How does a binder hold on to a patch where a little grease sits among polar groups? Our target, a NIPSNAP domain-containing protein from Bacillales, offers isoleucines, a proline and a phenylalanine beside acids, hydroxyls and exposed backbone. Covering the hydrocarbon is favorable, but any polar group buried along with it needs a partner to replace water.

Here is the target: MVYRVRTYEIIPDVLPQFNHFFHEYLLPNQIRFGAVLIGRWVNMGRTKITAIWKYESMDHLKQIEKSIKETSLHQIAQSYRKTIEPLFISTHEEYWNMTGSYNGEGDVK

And here is our starting binder, a nanobody: QVQLQESGGGLVQAGGSLRLSCAASGSISDDANVTWYRQAPGKQREWVATMFGGGKLRYASSVEGRFTLSRDNAKNTVYLQMNSLKPEDTAVYYCNLFQDDQKYWGQGTQVTVSS

This is the structural model for those sequences.
């Protein structure tokens, strides 16, 4: 199991548009191909969004991303994104392992 | 690796002007985002303005109409022109570059606005 931790730096006025884009265009494709959303949060100042995703492996993650790019929803999402850009100032992404078994999830390192 | 150096800070009376510079050690990509943040003592860092890839400009509501972003591609430098300065603009101003999925920070320049 590998966990993708992705953080977006945003300006607060884009948060509703970014949330709509995520829930309607991004999330369905990820789930369709087997990604599991652990959670997606905004900080109290509404300047940062963090999402954590679970994948079976780095190879599984790469295959999911490839499969998403081949969907009609992906093409629609890219067109829609252009109408609401820019969404974020910057992003940062890391890949983590769990340190133990919690509630029956994750790998022990 | 890109290095950033801010300059142009100082002491100014309220109503005055300063121009901050953010000079990059290498090329700034056309699709890069260049952002100014500021941090006053005891406060969290605050977003000020961003020049997005493609040239779109966004400003915090507290500075809109007073601050202006510009770019000199020949010098790999982004400017923040700050007019009608107020005491509440007093802070360390930081330049940030987001390019090629990497973030780069300058060390900051102090701006002090006296009443």

The structures and binding effects are all computed, and it would take experiments to confirm them. Numbering runs sequentially along each chain, with no antibody scheme.

Initially, target Ile89 draws the most company. From the binder's CDR1, Asn33 hydrogen-bonds to its backbone and Thr35 rests against it. Framework Trp47 touches it and target Ile11, while CDR2's Phe52 touches it and target Pro86. In CDR3, Phe98 covers target Ser90 and Thr91, and Lys103 meets Ser90. Each design modifies the best so far, which we call the template.

With lysine 56 to arginine in CDR2, the binder is predicted to bind about as before. The lysine only grazes target Glu85 and Pro86, whereas arginine hydrogen-bonds to the Glu85 backbone. That bond may simply replace one to water, and the template stays.

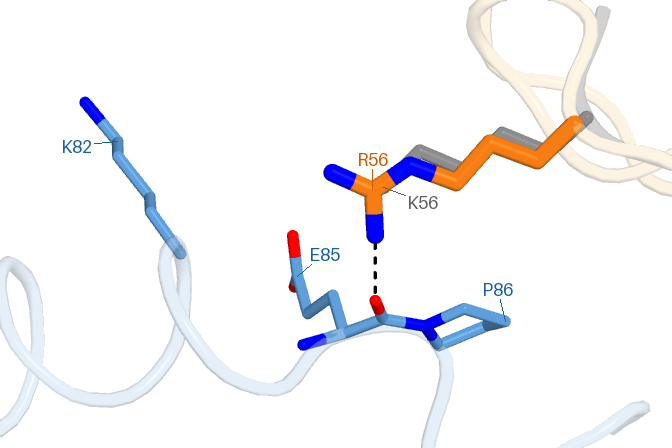
Lysine 56 to arginine, with the old side chain gray, the new one orange, and target Lys82, Glu85 and Pro86 blue. Dashes in these pictures mark polar contacts in a single prediction; the text counts only contacts that most of the models share.

As for asparagine 33 to serine with phenylalanine 98 to aspartate, the modelled binder ends up binding worse. The bond to target Ile89 goes, as does the ring's cover over Ser90 and Thr91. Binder Lys103 also leaves Ser90, although binder Arg58 gains target Pro86. Either shortened side chain could be responsible.

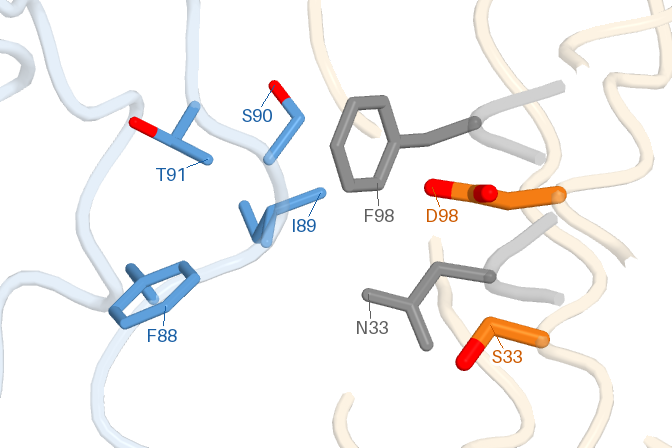
Asparagine 33 to serine and phenylalanine 98 to aspartate, beside target Phe88 through Thr91.

For phenylalanine 52 to leucine with lysine 56 to arginine, the predicted interface is far worse than the template's. The ring originally lies against target Pro86 and Ile89, but this design cannot be placed reliably. Since arginine alone is neutral, suspicion falls on leucine.

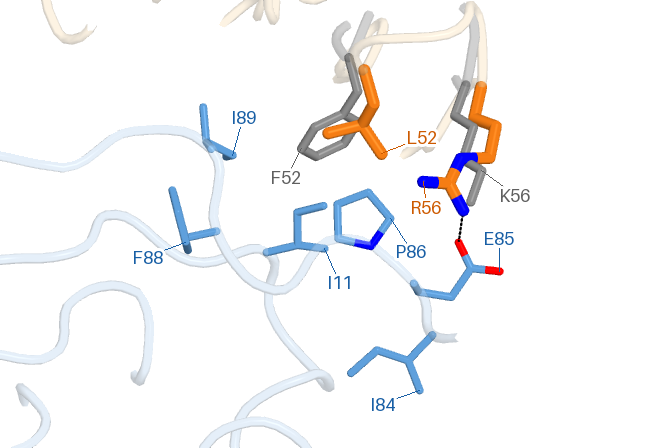
Phenylalanine 52 to leucine and lysine 56 to arginine, near target Glu85, Pro86 and Ile89.

The binder bearing threonine 35 to aspartate and arginine 58 to tyrosine is expected to underperform the template badly. Threonine contacts target Ile89, and arginine brushes target Ile11 and Pro86. We get no trustworthy arrangement afterward. A charge beside isoleucine could be costly, but we cannot separate the substitutions.

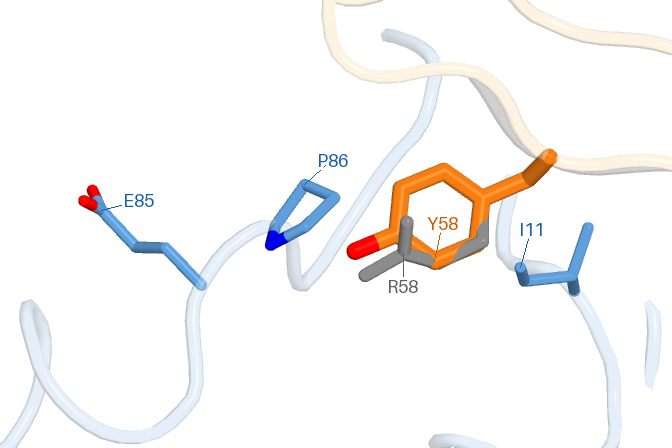
Arginine 58 to tyrosine, laid onto the template's pose, with target Ile11, Glu85 and Pro86.

For this binder, threonine 35 to arginine with phenylalanine 52 to valine greatly hinders predicted binding. Both original residues touch target Ile89, and their replacements' contacts are uncertain. Arginine may crowd that spot, while valine may leave it underfilled.

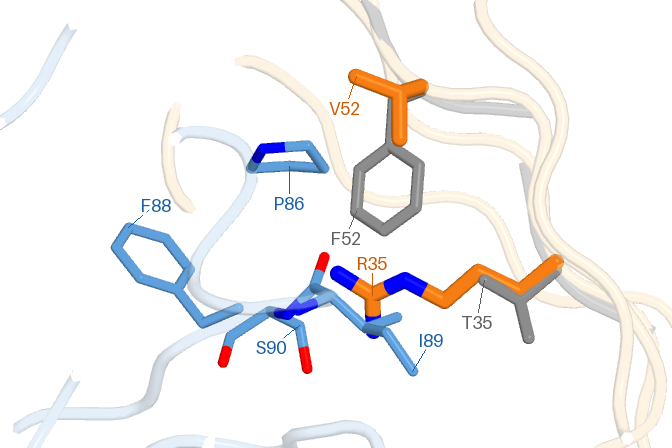
Threonine 35 to arginine and phenylalanine 52 to valine, laid onto the template's pose, near target Pro86 and Ile89.

The calculation places phenylalanine 52 to leucine, on its own, far below the template. No dependable binding arrangement survives, and here we can blame one substitution. Leucine is still greasy, so target Pro86 and Ile89 seem to need the ring's broad, flat face. Proline commonly stacks well against aromatics.

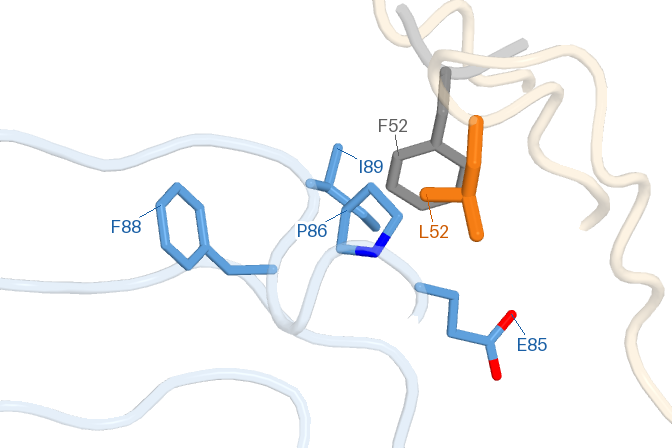
Phenylalanine 52 to leucine, with target Glu85, Pro86, Phe88 and Ile89.

Given lysine 56 to arginine and aspartate 101 to glutamate, the binder is now predicted to bind more readily. Arginine settles against target Pro86, which lysine only skims. In CDR3, the longer acid keeps a faint touch on target Thr91 and adds one on target Arg6. Arginine alone makes no clear difference, so glutamate or the pairing presumably matters, though such light contacts hardly explain how. Both enter the template.

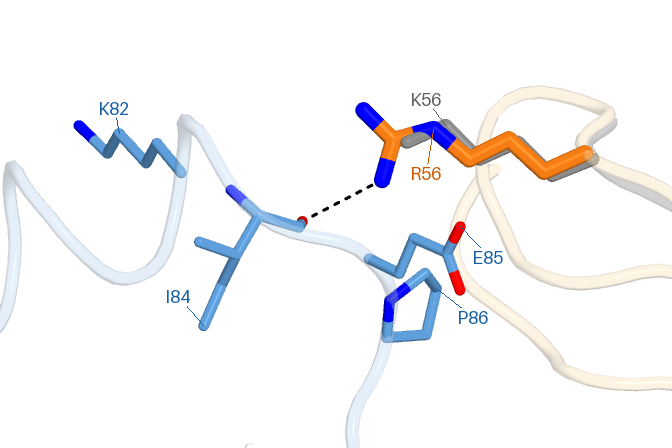
Lysine 56 to arginine, with target Lys82, Ile84, Glu85 and Pro86.

With threonine 35 to tryptophan and threonine 50 to methionine, computed binding ends up far worse. Both threonines face target Ile89, the second only glancingly. The new complex is too uncertain to read, but the added bulk may simply not fit.

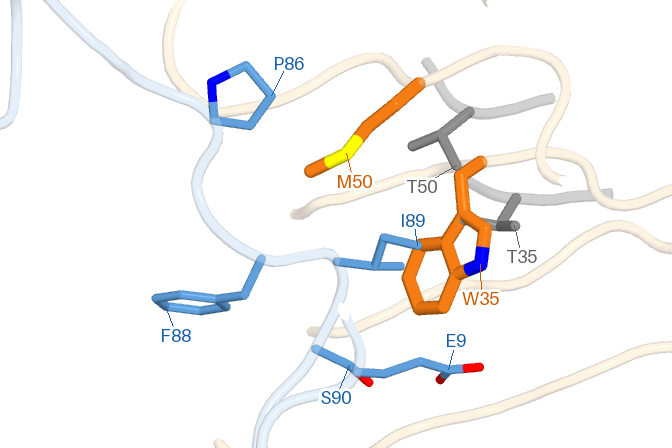
Threonine 35 to tryptophan and threonine 50 to methionine, near target Pro86, Ile89 and Ser90.

The interface for threonine 35 to aspartate with lysine 103 to arginine is expected to be much poorer than the template's. The old residues meet target Ile89 and Ser90 respectively, and the new design finds no convincing placement. Burying an acid is again a plausible cost, though arginine may contribute.

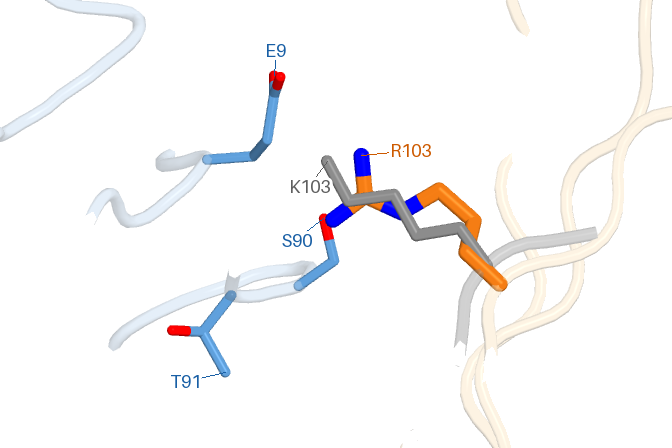
Lysine 103 to arginine, laid onto the template's pose, with target Glu9, Ser90 and Thr91.

The binder carrying arginine 56 to aspartate and lysine 103 to arginine falls far short of the template in prediction. We can no longer trace the contacts with target Pro86 and Ser90. Aspartate might repel target Glu85, but Arg103 appears in this setback as well as the previous one, so the cause stays open.

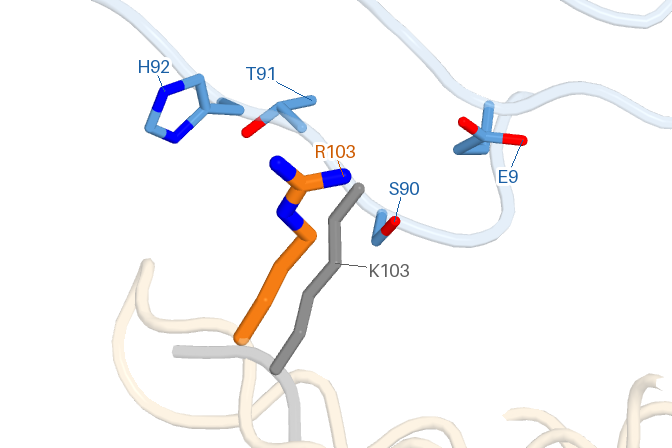
Lysine 103 to arginine, with target Glu9, Ser90, Thr91 and His92.

Changing glutamate 101 to glycine and lysine 103 to asparagine helps predicted binding. Glycine gives up the marginal contacts with target Arg6 and Thr91. Where lysine leans on target Ser90, asparagine hydrogen-bonds to the Thr91 backbone. A short amide suits exposed strand backbone, and glycine may ease the loop's turn, so either could help. Both join the template.

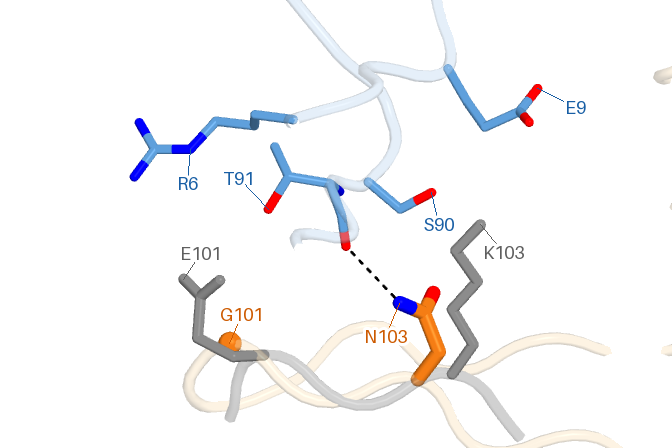
Glutamate 101 to glycine and lysine 103 to asparagine, with target Arg6, Glu9, Ser90 and Thr91.

Modelling puts phenylalanine 98 to leucine far beneath this template. The ring spans target Ser90 and Thr91, and with leucine the binder's whole position becomes doubtful. Even polar residues have carbon surfaces, and a flat ring probably covers this stretch better than a branched chain.

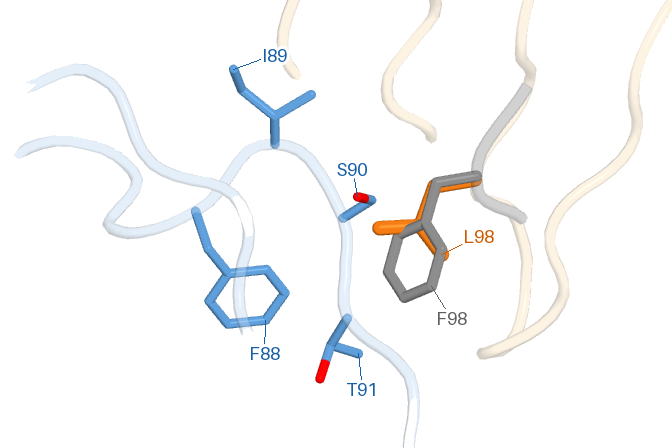
Phenylalanine 98 to leucine, beside target Phe88 through Thr91.

With threonine 35 to serine and phenylalanine 52 to serine, the binder is expected to bind much less readily. Ser35 scarcely reaches target Ile89. Position 52, which in the template covers target Ile11, Pro86 and Ile89, now meets only Glu85 and Pro86. Binder Asn33 gains a bond to target Phe88's backbone, binder Thr50 reaches Pro86, and binder Arg58 trades its salt bridge with target Asp13 for contact with Val14. These gains apparently cannot repay the lost bridge and hydrophobic cover.

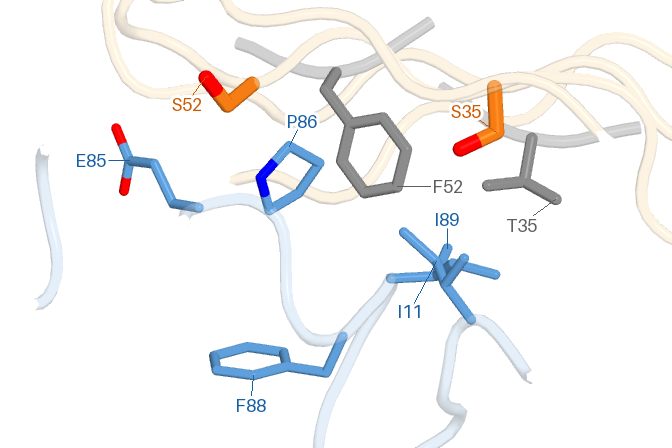
Threonine 35 to serine and phenylalanine 52 to serine, near target Ile11, Pro86 and Ile89.

As for phenylalanine 52 to proline with arginine 56 to serine, predicted binding ends up far weaker. We remove the ring along with arginine's reach to target Glu85 and Pro86, and no credible complex emerges. Losing the ring may be enough, and proline could also distort CDR2.

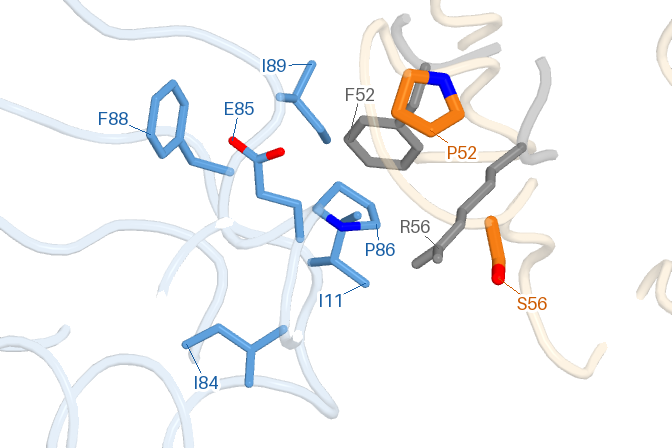
Phenylalanine 52 to proline and arginine 56 to serine, near target Ile11, Glu85, Pro86 and Ile89.

For glycine 54 to serine, the computed interface is better than the template's. Glycine makes no lasting contact, while serine just brushes target Pro86. So faint a touch explains little, but serine has less backbone freedom and may steady CDR2. We carry it forward.

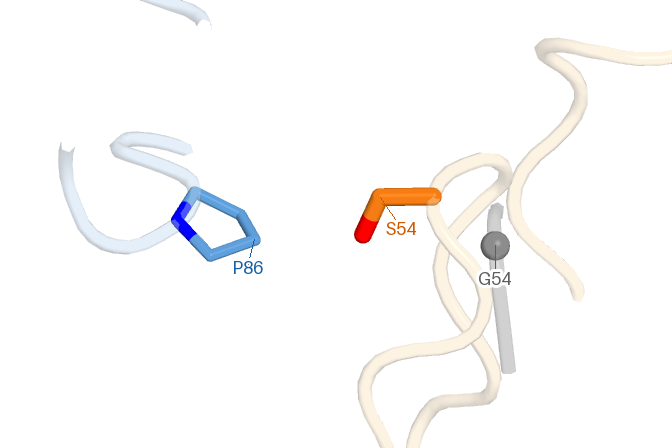
Glycine 54 to serine, beside target Pro86.

The binder bearing phenylalanine 52 to leucine and arginine 56 to lysine is predicted to trail the template by a wide margin. Leucine contacts target Glu85 and Pro86 but loses both isoleucines. Lysine touches Glu85 and bonds to target Lys82's backbone, yet lacks arginine's Glu85 salt bridge and Pro86 contact. Leucine's earlier showing suggests it bears much of the cost.

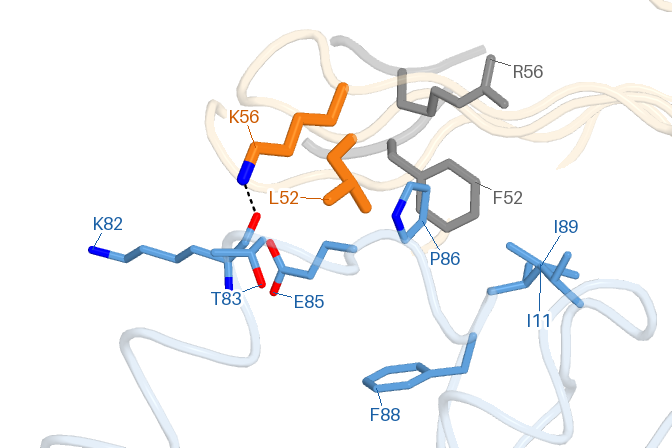
Phenylalanine 52 to leucine and arginine 56 to lysine, near target Ile11, Lys82, Glu85, Pro86 and Ile89.

For this binder, phenylalanine 98 to tyrosine is about neutral for predicted binding. The ring still covers target Ser90 and Thr91, adding contact with Phe88 and a hydrogen bond to Thr91. Stripping water from the hydroxyl may cancel those gains, and the template keeps phenylalanine.

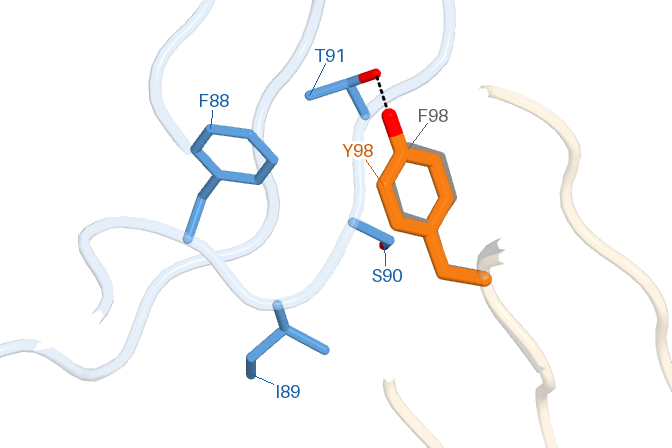
Phenylalanine 98 to tyrosine, beside target Phe88 through Thr91.

Our best design therefore differs from the start by lysine 56 to arginine, glycine 54 to serine, aspartate 101 to glycine and lysine 103 to asparagine. It is predicted to bind far better, with a confidently modelled interface.

Here is its sequence: QVQLQESGGGLVQAGGSLRLSCAASGSISDDANVTWYRQAPGKQREWVATMFGSGRLRYASSVEGRFTLSRDNAKNTVYLQMNSLKPEDTAVYYCNLFQDGQNYWGQGTQVTVSS

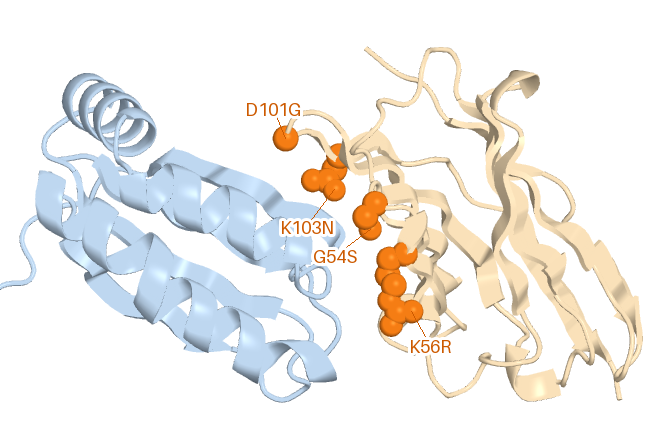
The whole final complex, with the target pale blue, the binder pale orange, and side chains that differ from the start as orange spheres.

So what does this target want? The predictions favor an aromatic ring at binder position 52, over target Ile11, Pro86 and Ile89, and another at 98, phenylalanine or tyrosine, over target Ser90 and Thr91. Compact Thr35 and the untested Trp47 complete the binder's cover of Ile89. Around that center, the favored design pairs binder Asn33 and Asn103 with the target's strand backbone, and binder Arg56 and Arg58 with target Glu85 and Asp13. Its Ser54 and Gly101 may serve mainly to shape the loops.

Above all, the predictions argue against trading either phenylalanine for a smaller side chain, even a greasy one. More tentatively, because those substitutions come in pairs, they discourage charge or bulk at binder position 35, an acid at 56 and arginine at 103.